The target is a beta-lactamase-inhibitor-like, PepSY-like domain-containing protein from Spirosoma.

Target sequence: MKTYVIVSALLLGATFTDGSAQSASTNRVPRTVKTAFTNTYATARQVKWDREGKDWEVSFTLNGEKKSALFNPDGQQIELETEISVAKLPQSVRSYMDGQKKPIAEAAEITDAMGKRYYEAESGGKDYLFTAEGKPVKKIGQ

Starting nanobody binder, numbered sequentially along the chain: QVQLVESGGGLVQVGGSLRLSCVVSGSSFVFNPVGWYRQAPGKRREMVADIEAFGSTDYAGSVKGRFTISRDNAKKTSYLQMNNVKPEDTGVYYCRLGSGDGYWGQGTQVTVSS

Structure prediction before any mutation:
Amino acid sequence: MKTYVIVSALLLGATFTDGSAQSASTNRVPRTVKTAFTNTYATARQVKWDREGKDWEVSFTLNGEKKSALFNPDGQQIELETEISVAKLPQSVRSYMDGQKKPIAEAAEITDAMGKRYYEAESGGKDYLFTAEGKPVKKIGQ
Amino acid sequence: QVQLVESGGGLVQVGGSLRLSCVVSGSSFVFNPVGWYRQAPGKRREMVADIEAFGSTDYAGSVKGRFTISRDNAKKTSYLQMNNVKPEDTGVYYCRLGSGDGYWGQGTQVTVSS
Repeated sequence: MKTYVIVSALLLGATFTDGSAQSASTNRVPRTVKTAFTNTYATARQVKWDREGKDWEVSFTLNGEKKSALFNPDGQQIELETEISVAKLPQSVRSYMDGQKKPIAEAAEITDAMGKRYYEAESGGKDYLFTAEGKPVKKIGQ
Repeated sequence: QVQLVESGGGLVQVGGSLRLSCVVSGSSFVFNPVGWYRQAPGKRREMVADIEAFGSTDYAGSVKGRFTISRDNAKKTSYLQMNNVKPEDTGVYYCRLGSGDGYWGQGTQVTVSS
């Protein structure tokens, strides 16, 4: 089984607040990655690019939702993360966190390159990951 | 490069059934909603059904209860099952991947005959 090490901290530091840095980062993004992004997320707003190792992370707003996507240098999308309200987490996830006495401050839905869905709940500055069925996992792809 | 290919159109009798397929090439399928739209001659393209990446669906009022949208992420394919078809269902059916302008297929003709 391949373990995917995907940075779930996109929600904790997902957006640049510096407009100048965003413009410079956009100019350095490979054309193949920019084209893949604009063709897929054409109406995205508040677009901010970051380097993630060899990959490219883009944070954006689409239809009122805060999102981030990860692309490899060839323009293939690897991951999508969407911020959601805590109320939209599955009840199994909310019940698990409540049973652990960990109040949820932020929540996200994550889709990996194979189309598997995960949920992330943030409590006390730490991220907790779950499968779509609500089972705790340590990493995306387990 | 993302490409979409619709198939399964053709002639169908009023009250009959037809299943359309939209096969998508490229890695973007699993991350994005799929929409089905149709265009009758002389009319604007209109939404028929939409399915989110994780399966939530929405339908135009004119097709609710008769059409069903689905998706198969492993096959990168969306299906539109059309039941109890009516003459007003005649048109070219297109699939779309993504939001906004998105990616579009070339369309498949559905003709409902009496």

All structures and binding effects here are computed, not measured.

## Variant 1

The starting binder, the first parent, has no reliable pose and so no assignable contacts. What do p.Phe31Tyr in CDR1 and p.Tyr103Asn in CDR3 do?

Prediction: The pair is disfavored by the calculation. The pose stays uncertain, so contacts offer no explanation.

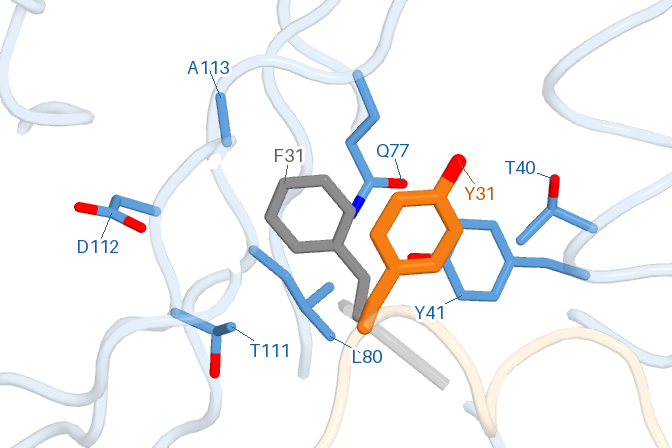
Replacement p.Phe31Tyr with target Gln77, Leu80 and Thr111 (old side chain gray, new orange, target blue). The close-ups each come from a single predicted structure, whose polar contacts are dashed; the text follows the consensus of the predictions, so the two can differ.

## Variant 2

How does the same parent respond to two small hydroxyl side chains, p.Phe31Ser in CDR1 and p.Ser99Thr in CDR3?

Prediction: The modelled interaction gets weaker. Again, no dependable pose emerges to show why.

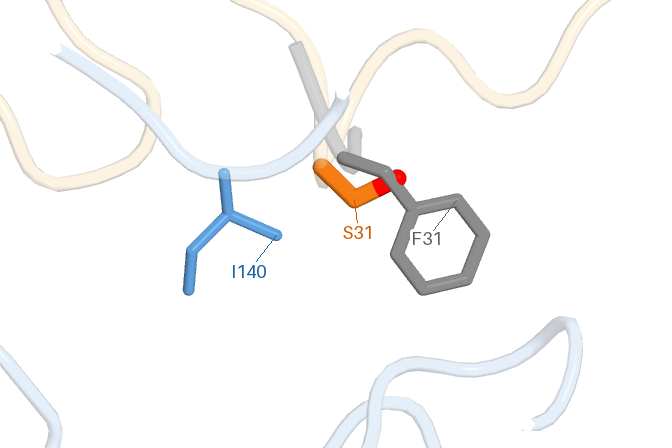
Replacement p.Phe31Ser with target Ile140.

## Variant 3

What follows when p.Phe31Ile in CDR1 and p.Phe54Gln in CDR2 remove two aromatic rings?

Prediction: This is computed to be unfavorable, and the placement remains unresolved. The starting binder stays the parent.

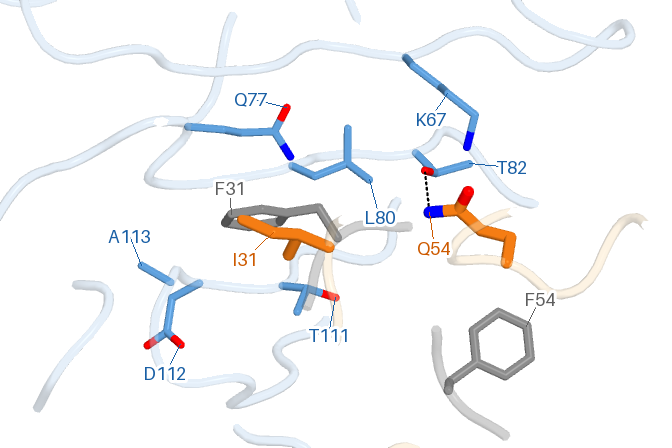
Replacements p.Phe31Ile and p.Phe54Gln with target Lys67, Leu80 and Thr111.

## Variant 4

Still without known contacts, the binder receives p.Ala53Pro in CDR2 and p.Gly100Ser in CDR3. How does it fare?

Prediction: The calculation favors the pair, and both replacements carry forward. A credible pose appears, with binder Ser100 against target Thr43 and binder Pro53 making no consistent contact. Both restrict backbone freedom and may steady their loops, though their effects cannot be separated.

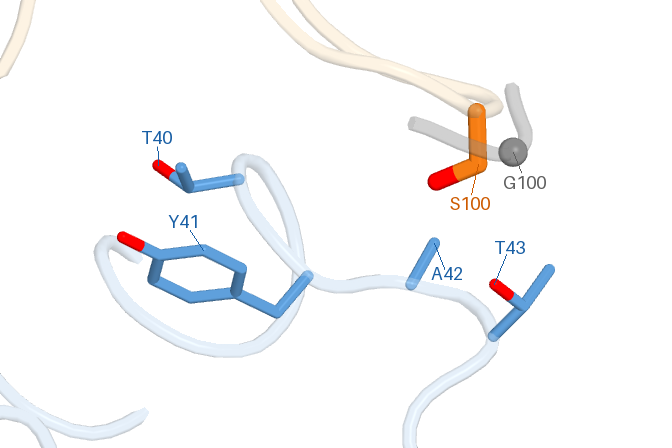
Replacement p.Gly100Ser with target Thr40, Tyr41, Ala42 and Thr43.

## Variant 5

In CDR1, binder Ser27 rests on target Gln76 and hydrogen-bonds to the target's Gln77 backbone, while binder Ser28 grazes target Thr40 and Gln77. What do p.Ser27Gly and p.Ser28Pro do?

Prediction: The modelled interaction weakens, and the pose becomes uncertain. Losing both hydroxyls or reshaping the loop could be responsible.

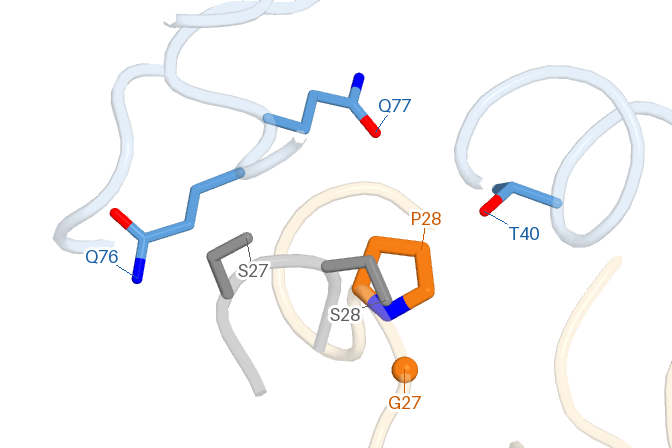
Replacements p.Ser27Gly and p.Ser28Pro with target Thr40, Gln76 and Gln77.

## Variant 6

Binder Ser27 meets target Gln76 and Gln77, and binder Asn32, also in CDR1, brushes target Thr40 and Tyr41. What about p.Ser27Thr with p.Asn32Tyr?

Prediction: The pair is strongly disfavored by the calculation, leaving no reliable pose. Threonine keeps a hydroxyl, but either larger side chain may crowd the loop.

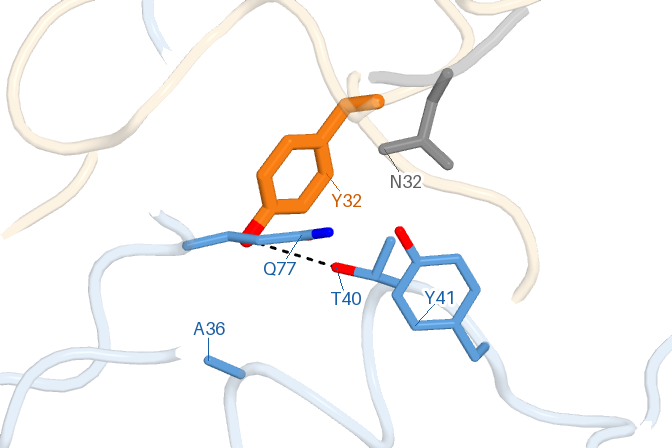
Replacement p.Asn32Tyr with target Ala36, Thr40, Tyr41 and Gln77.

## Variant 7

Binder Phe31 lies against target Gln77, Ile78, Glu79, Leu80, Thr111 and Asp112, whereas binder Gly102 in CDR3 has no regular partner. What results from p.Phe31Glu and p.Gly102Phe?

Prediction: They are computed to be unfavorable, and the pose is no longer dependable. A carboxylate plausibly suits this partly hydrophobic, partly acidic patch poorly, although the added ring may also matter.

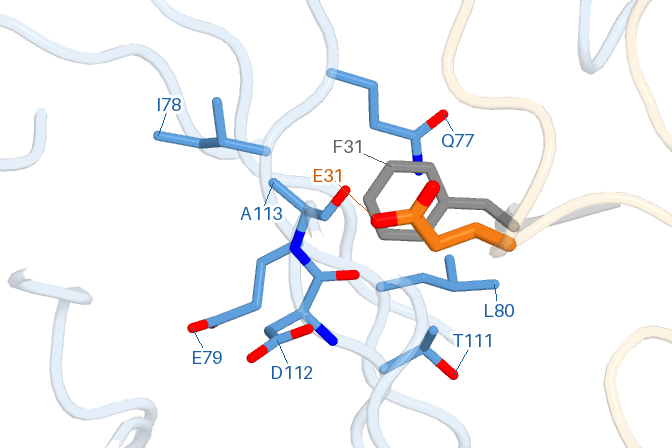
Replacement p.Phe31Glu with target Glu79, Leu80, Thr111 and Asp112.

## Variant 8

Binder Ser27 sits by target Gln76 and Gln77, and binder Ser100 by target Thr43. How do the positively charged p.Ser27Arg and p.Ser100Lys fare?

Prediction: The modelled interaction gets much weaker, with no trustworthy placement. Long, charged side chains may fit badly where serines approach neutral polar groups.

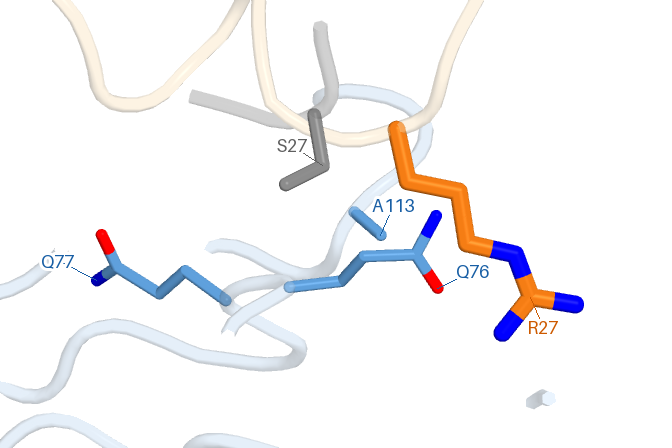
Replacement p.Ser27Arg with target Gln76, Gln77 and Ala113.

## Variant 9

Binder Asn32 lightly touches target Thr40 and Tyr41, as binder Ser99 does target Leu62 and Asn63. What happens with p.Asn32Ala and p.Ser99Phe?

Prediction: The calculation strongly disfavors them, and the pose is unresolved. The missing amide, the bulky ring or both could be the cause.

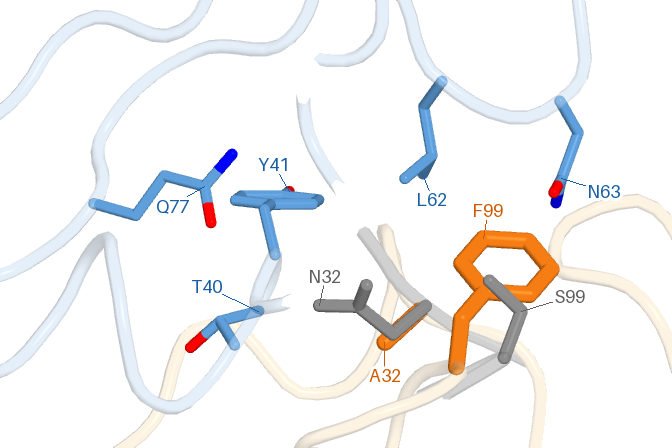
Replacements p.Asn32Ala and p.Ser99Phe with target Thr40, Tyr41, Leu62 and Asn63.

## Variant 10

Binder Asn32 only skims target Thr40 and Tyr41. What does p.Asn32Arg do alone?

Prediction: It is computed to be highly unfavorable, and no reliable pose remains. Light contact evidently need not mean tolerance. With the tyrosine and alanine variants, this suggests that asparagine's size and polarity help shape CDR1.

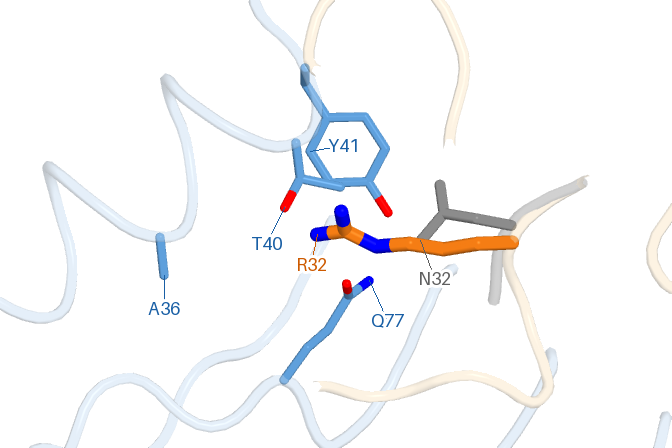
Replacement p.Asn32Arg with target Ala36, Thr40, Tyr41 and Gln77.

## Variant 11

Binder Phe31 covers the patch around target Leu80 and Thr111, and binder Ser100 meets target Thr43. What is the effect of p.Phe31Ile with p.Ser100Asp?

Prediction: The modelled interaction weakens sharply, and the placement is uncertain. Isoleucine lacks the ring's flat face and aspartate adds charge, so either may disturb the fit.

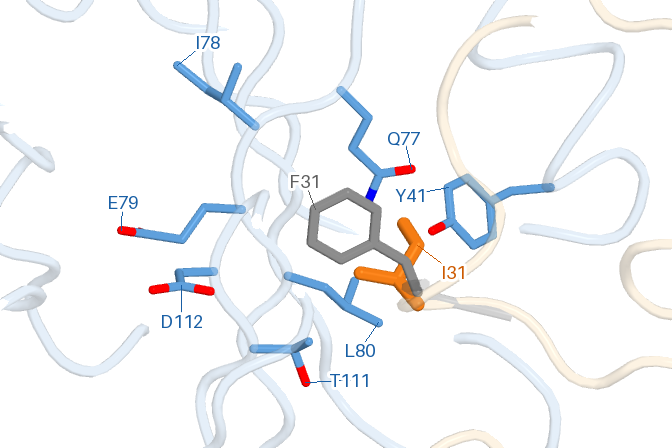
Replacement p.Phe31Ile with target Gln77, Ile78, Leu80 and Thr111.

## Variant 12

Binder Val30 in CDR1 contacts target Gly115, and binder Phe54 lies on target strand residues Glu109, Thr111 and Arg117. How do p.Val30Ala and p.Phe54Trp fare?

Prediction: The pair is favored by the calculation and joins the parent. Binder Trp54 rests on target Glu109 and Arg117 and makes a backbone-to-backbone hydrogen bond with target Gly115. Binder Ala30 grazes target Thr111 and Ala113 through Gly115.

New hydrogen bonds also link binder Ser28 to target Gln77, and binder framework Asn73 to the target's Met114 backbone. The broader indole may suit the long charged side chains, though its contribution is not isolated.

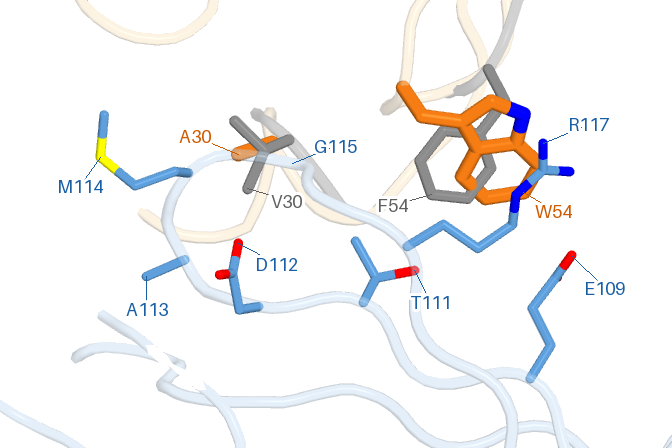
Replacements p.Val30Ala and p.Phe54Trp with target Glu109, Met114, Gly115 and Arg117.

## Variant 13

Binder Pro33 in CDR1 has no consistent contact, and binder Ser99 just reaches target Asn63. What do p.Pro33Arg and p.Ser99Val bring?

Prediction: The modelled interaction gets stronger, and both are kept. Binder Val99 settles against target Thr40 and Tyr41, where a compact nonpolar group could complement the methyl and ring. Binder Arg33 finds no steady partner but might act indirectly.

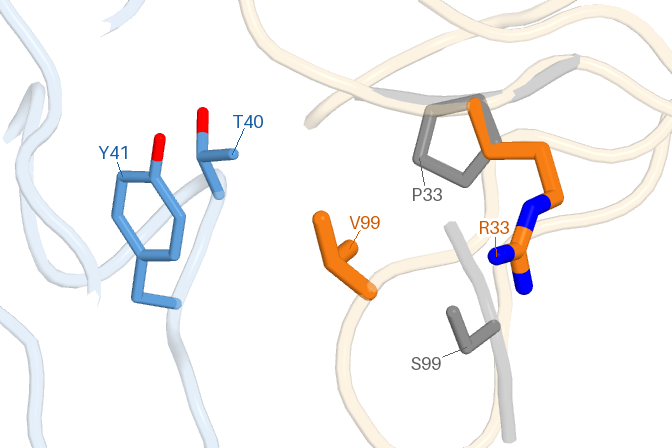
Replacements p.Pro33Arg and p.Ser99Val with target Thr40 and Tyr41.

## Variant 14

Binder Ser56 in CDR2 makes glancing contact with target Arg117. What follows from p.Ser56Gly?

Prediction: This is computed to be very unfavorable. Binder Gly56 has no regular contact, and binder Asn32 loses a hydrogen bond to target Tyr41. These changes hardly explain so large an effect, though glycine may loosen CDR2.

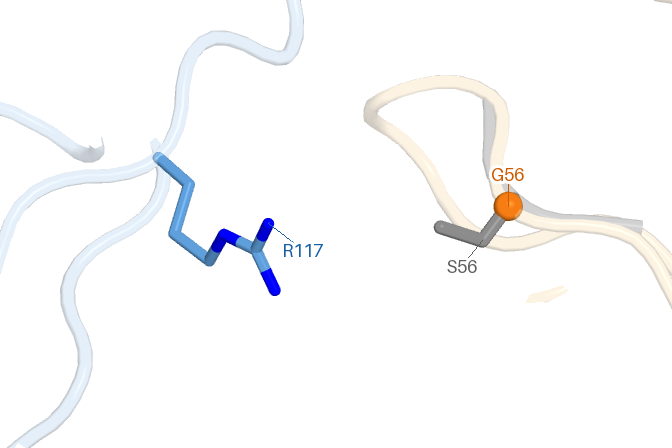
Replacement p.Ser56Gly with target Arg117.

## Variant 15

Binder Phe31 spans target Gln77 through Leu80 and Thr111 through Ala113, while binder Ser100 hydrogen-bonds to target Thr43. What about p.Phe31Tyr with p.Ser100Gly?

Prediction: The calculation heavily disfavors the pair and gives no dependable pose. Tyrosine may bury a hydroxyl awkwardly, and glycine removes a hydrogen-bonding side chain. Either could account for the result.

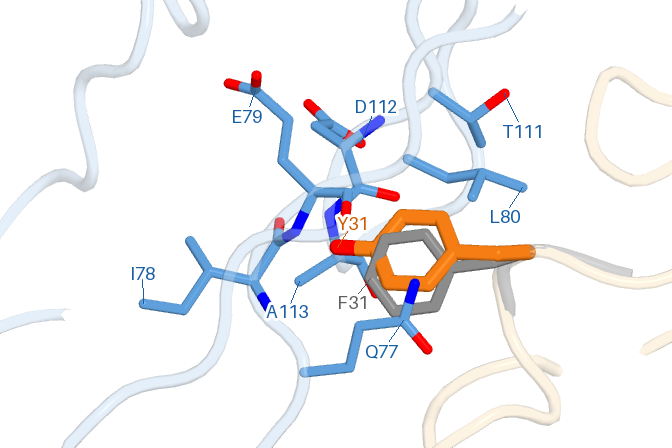
Replacement p.Phe31Tyr with target Gln77, Ile78, Leu80 and Thr111.

## Variant 16

Binder Ala30 brushes target Thr111 through Gly115. What does p.Ala30Val, restoring the starting residue, do?

Prediction: It is computed to be favorable and carries forward. Binder Val30 nestles against target loop residues Ala113 and Met114, probably filling this nonpolar surface better. This suggests that tryptophan drove the gain in variant 12.

Binder Ser100 gains hydrogen bonds to the backbone of target Thr40 and Ala42. Meanwhile, binder Pro53 leaves target Thr111, and the bond from binder Asn32 to target Tyr41 disappears, so that bond seems dispensable.

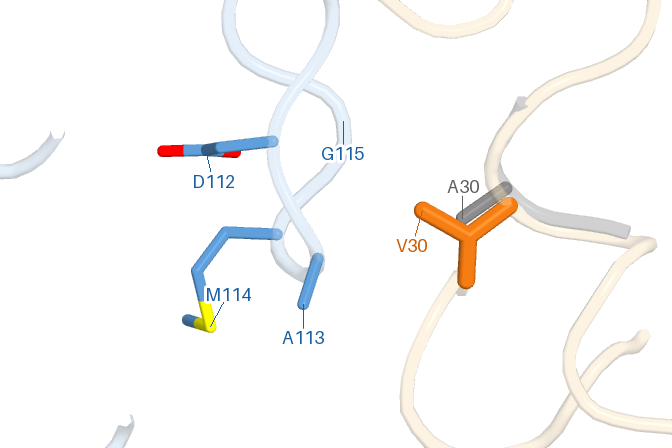
Replacement p.Ala30Val with target Asp112, Ala113, Met114 and Gly115.

## Variant 17

Binder Ser28 touches target Thr40 and hydrogen-bonds to target Gln77, and binder Val99 lies on target Thr40 and Tyr41. What do p.Ser28Val and p.Val99Phe do?

Prediction: The modelled interaction becomes far weaker. Both new residues keep the packing partners, but the hydrogen bond to target Gln77 is gone. Binder Gln1 and Val2 also lose their hydrogen bonds to target Asn39, and binder Val2 leaves target Thr40. The missing hydroxyl or the larger ring may shift the binder on this helix.

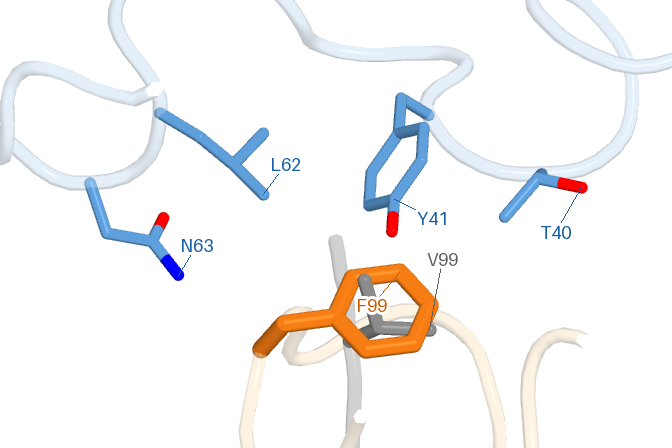
Replacement p.Val99Phe with target Thr40, Tyr41, Leu62 and Asn63.

## The overall design

Variant 16 is the best, with a confidently modelled interface and a predicted interaction far stronger than the starting binder's. It carries p.Pro33Arg, p.Ala53Pro, p.Phe54Trp, p.Ser99Val and p.Gly100Ser.

Final sequence: QVQLVESGGGLVQVGGSLRLSCVVSGSSFVFNRVGWYRQAPGKRREMVADIEPWGSTDYAGSVKGRFTISRDNAKKTSYLQMNNVKPEDTGVYYCRLGVSDGYWGQGTQVTVSS

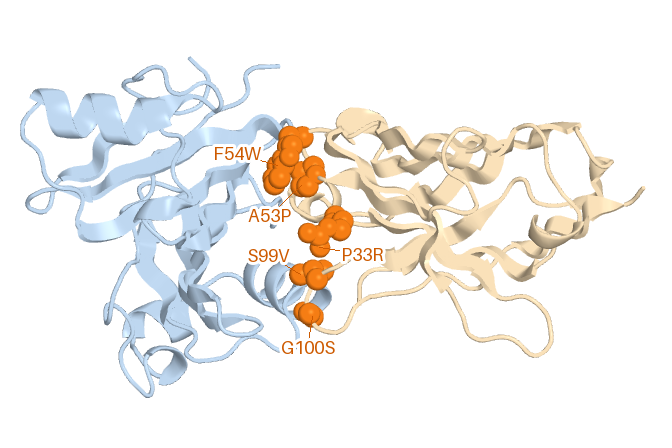
The final complex, with the target pale blue, the binder pale orange and side chains differing from the start as orange spheres.

## What the target wants

The predictions favor aromatic and nonpolar side chains on the target's strands and adjoining loop. Binder Phe31 covers the patch around target Leu80 and Thr111, binder Trp54 lies on target Glu109 and Arg117, and binder Val30 meets target Ala113 and Met114.

Around the target's helix end, they favor a compact nonpolar residue at binder position 99 and a small hydroxyl at 100. Binder Gln1, Val2 and Tyr103 add hydrogen bonds at target Asn39 and Thr40. Nearby, binder Ser27 and Ser28 hydrogen-bond to target Gln77, and binder Asn73 bonds to the target's Met114 backbone.

The clearest things to avoid in the binder are arginine at 32 and glycine at 56, each disfavored alone. Paired replacements also argue, less directly, against changing Ser27, Ser28 or Phe31, placing phenylalanine at 99, or putting a charge at 100.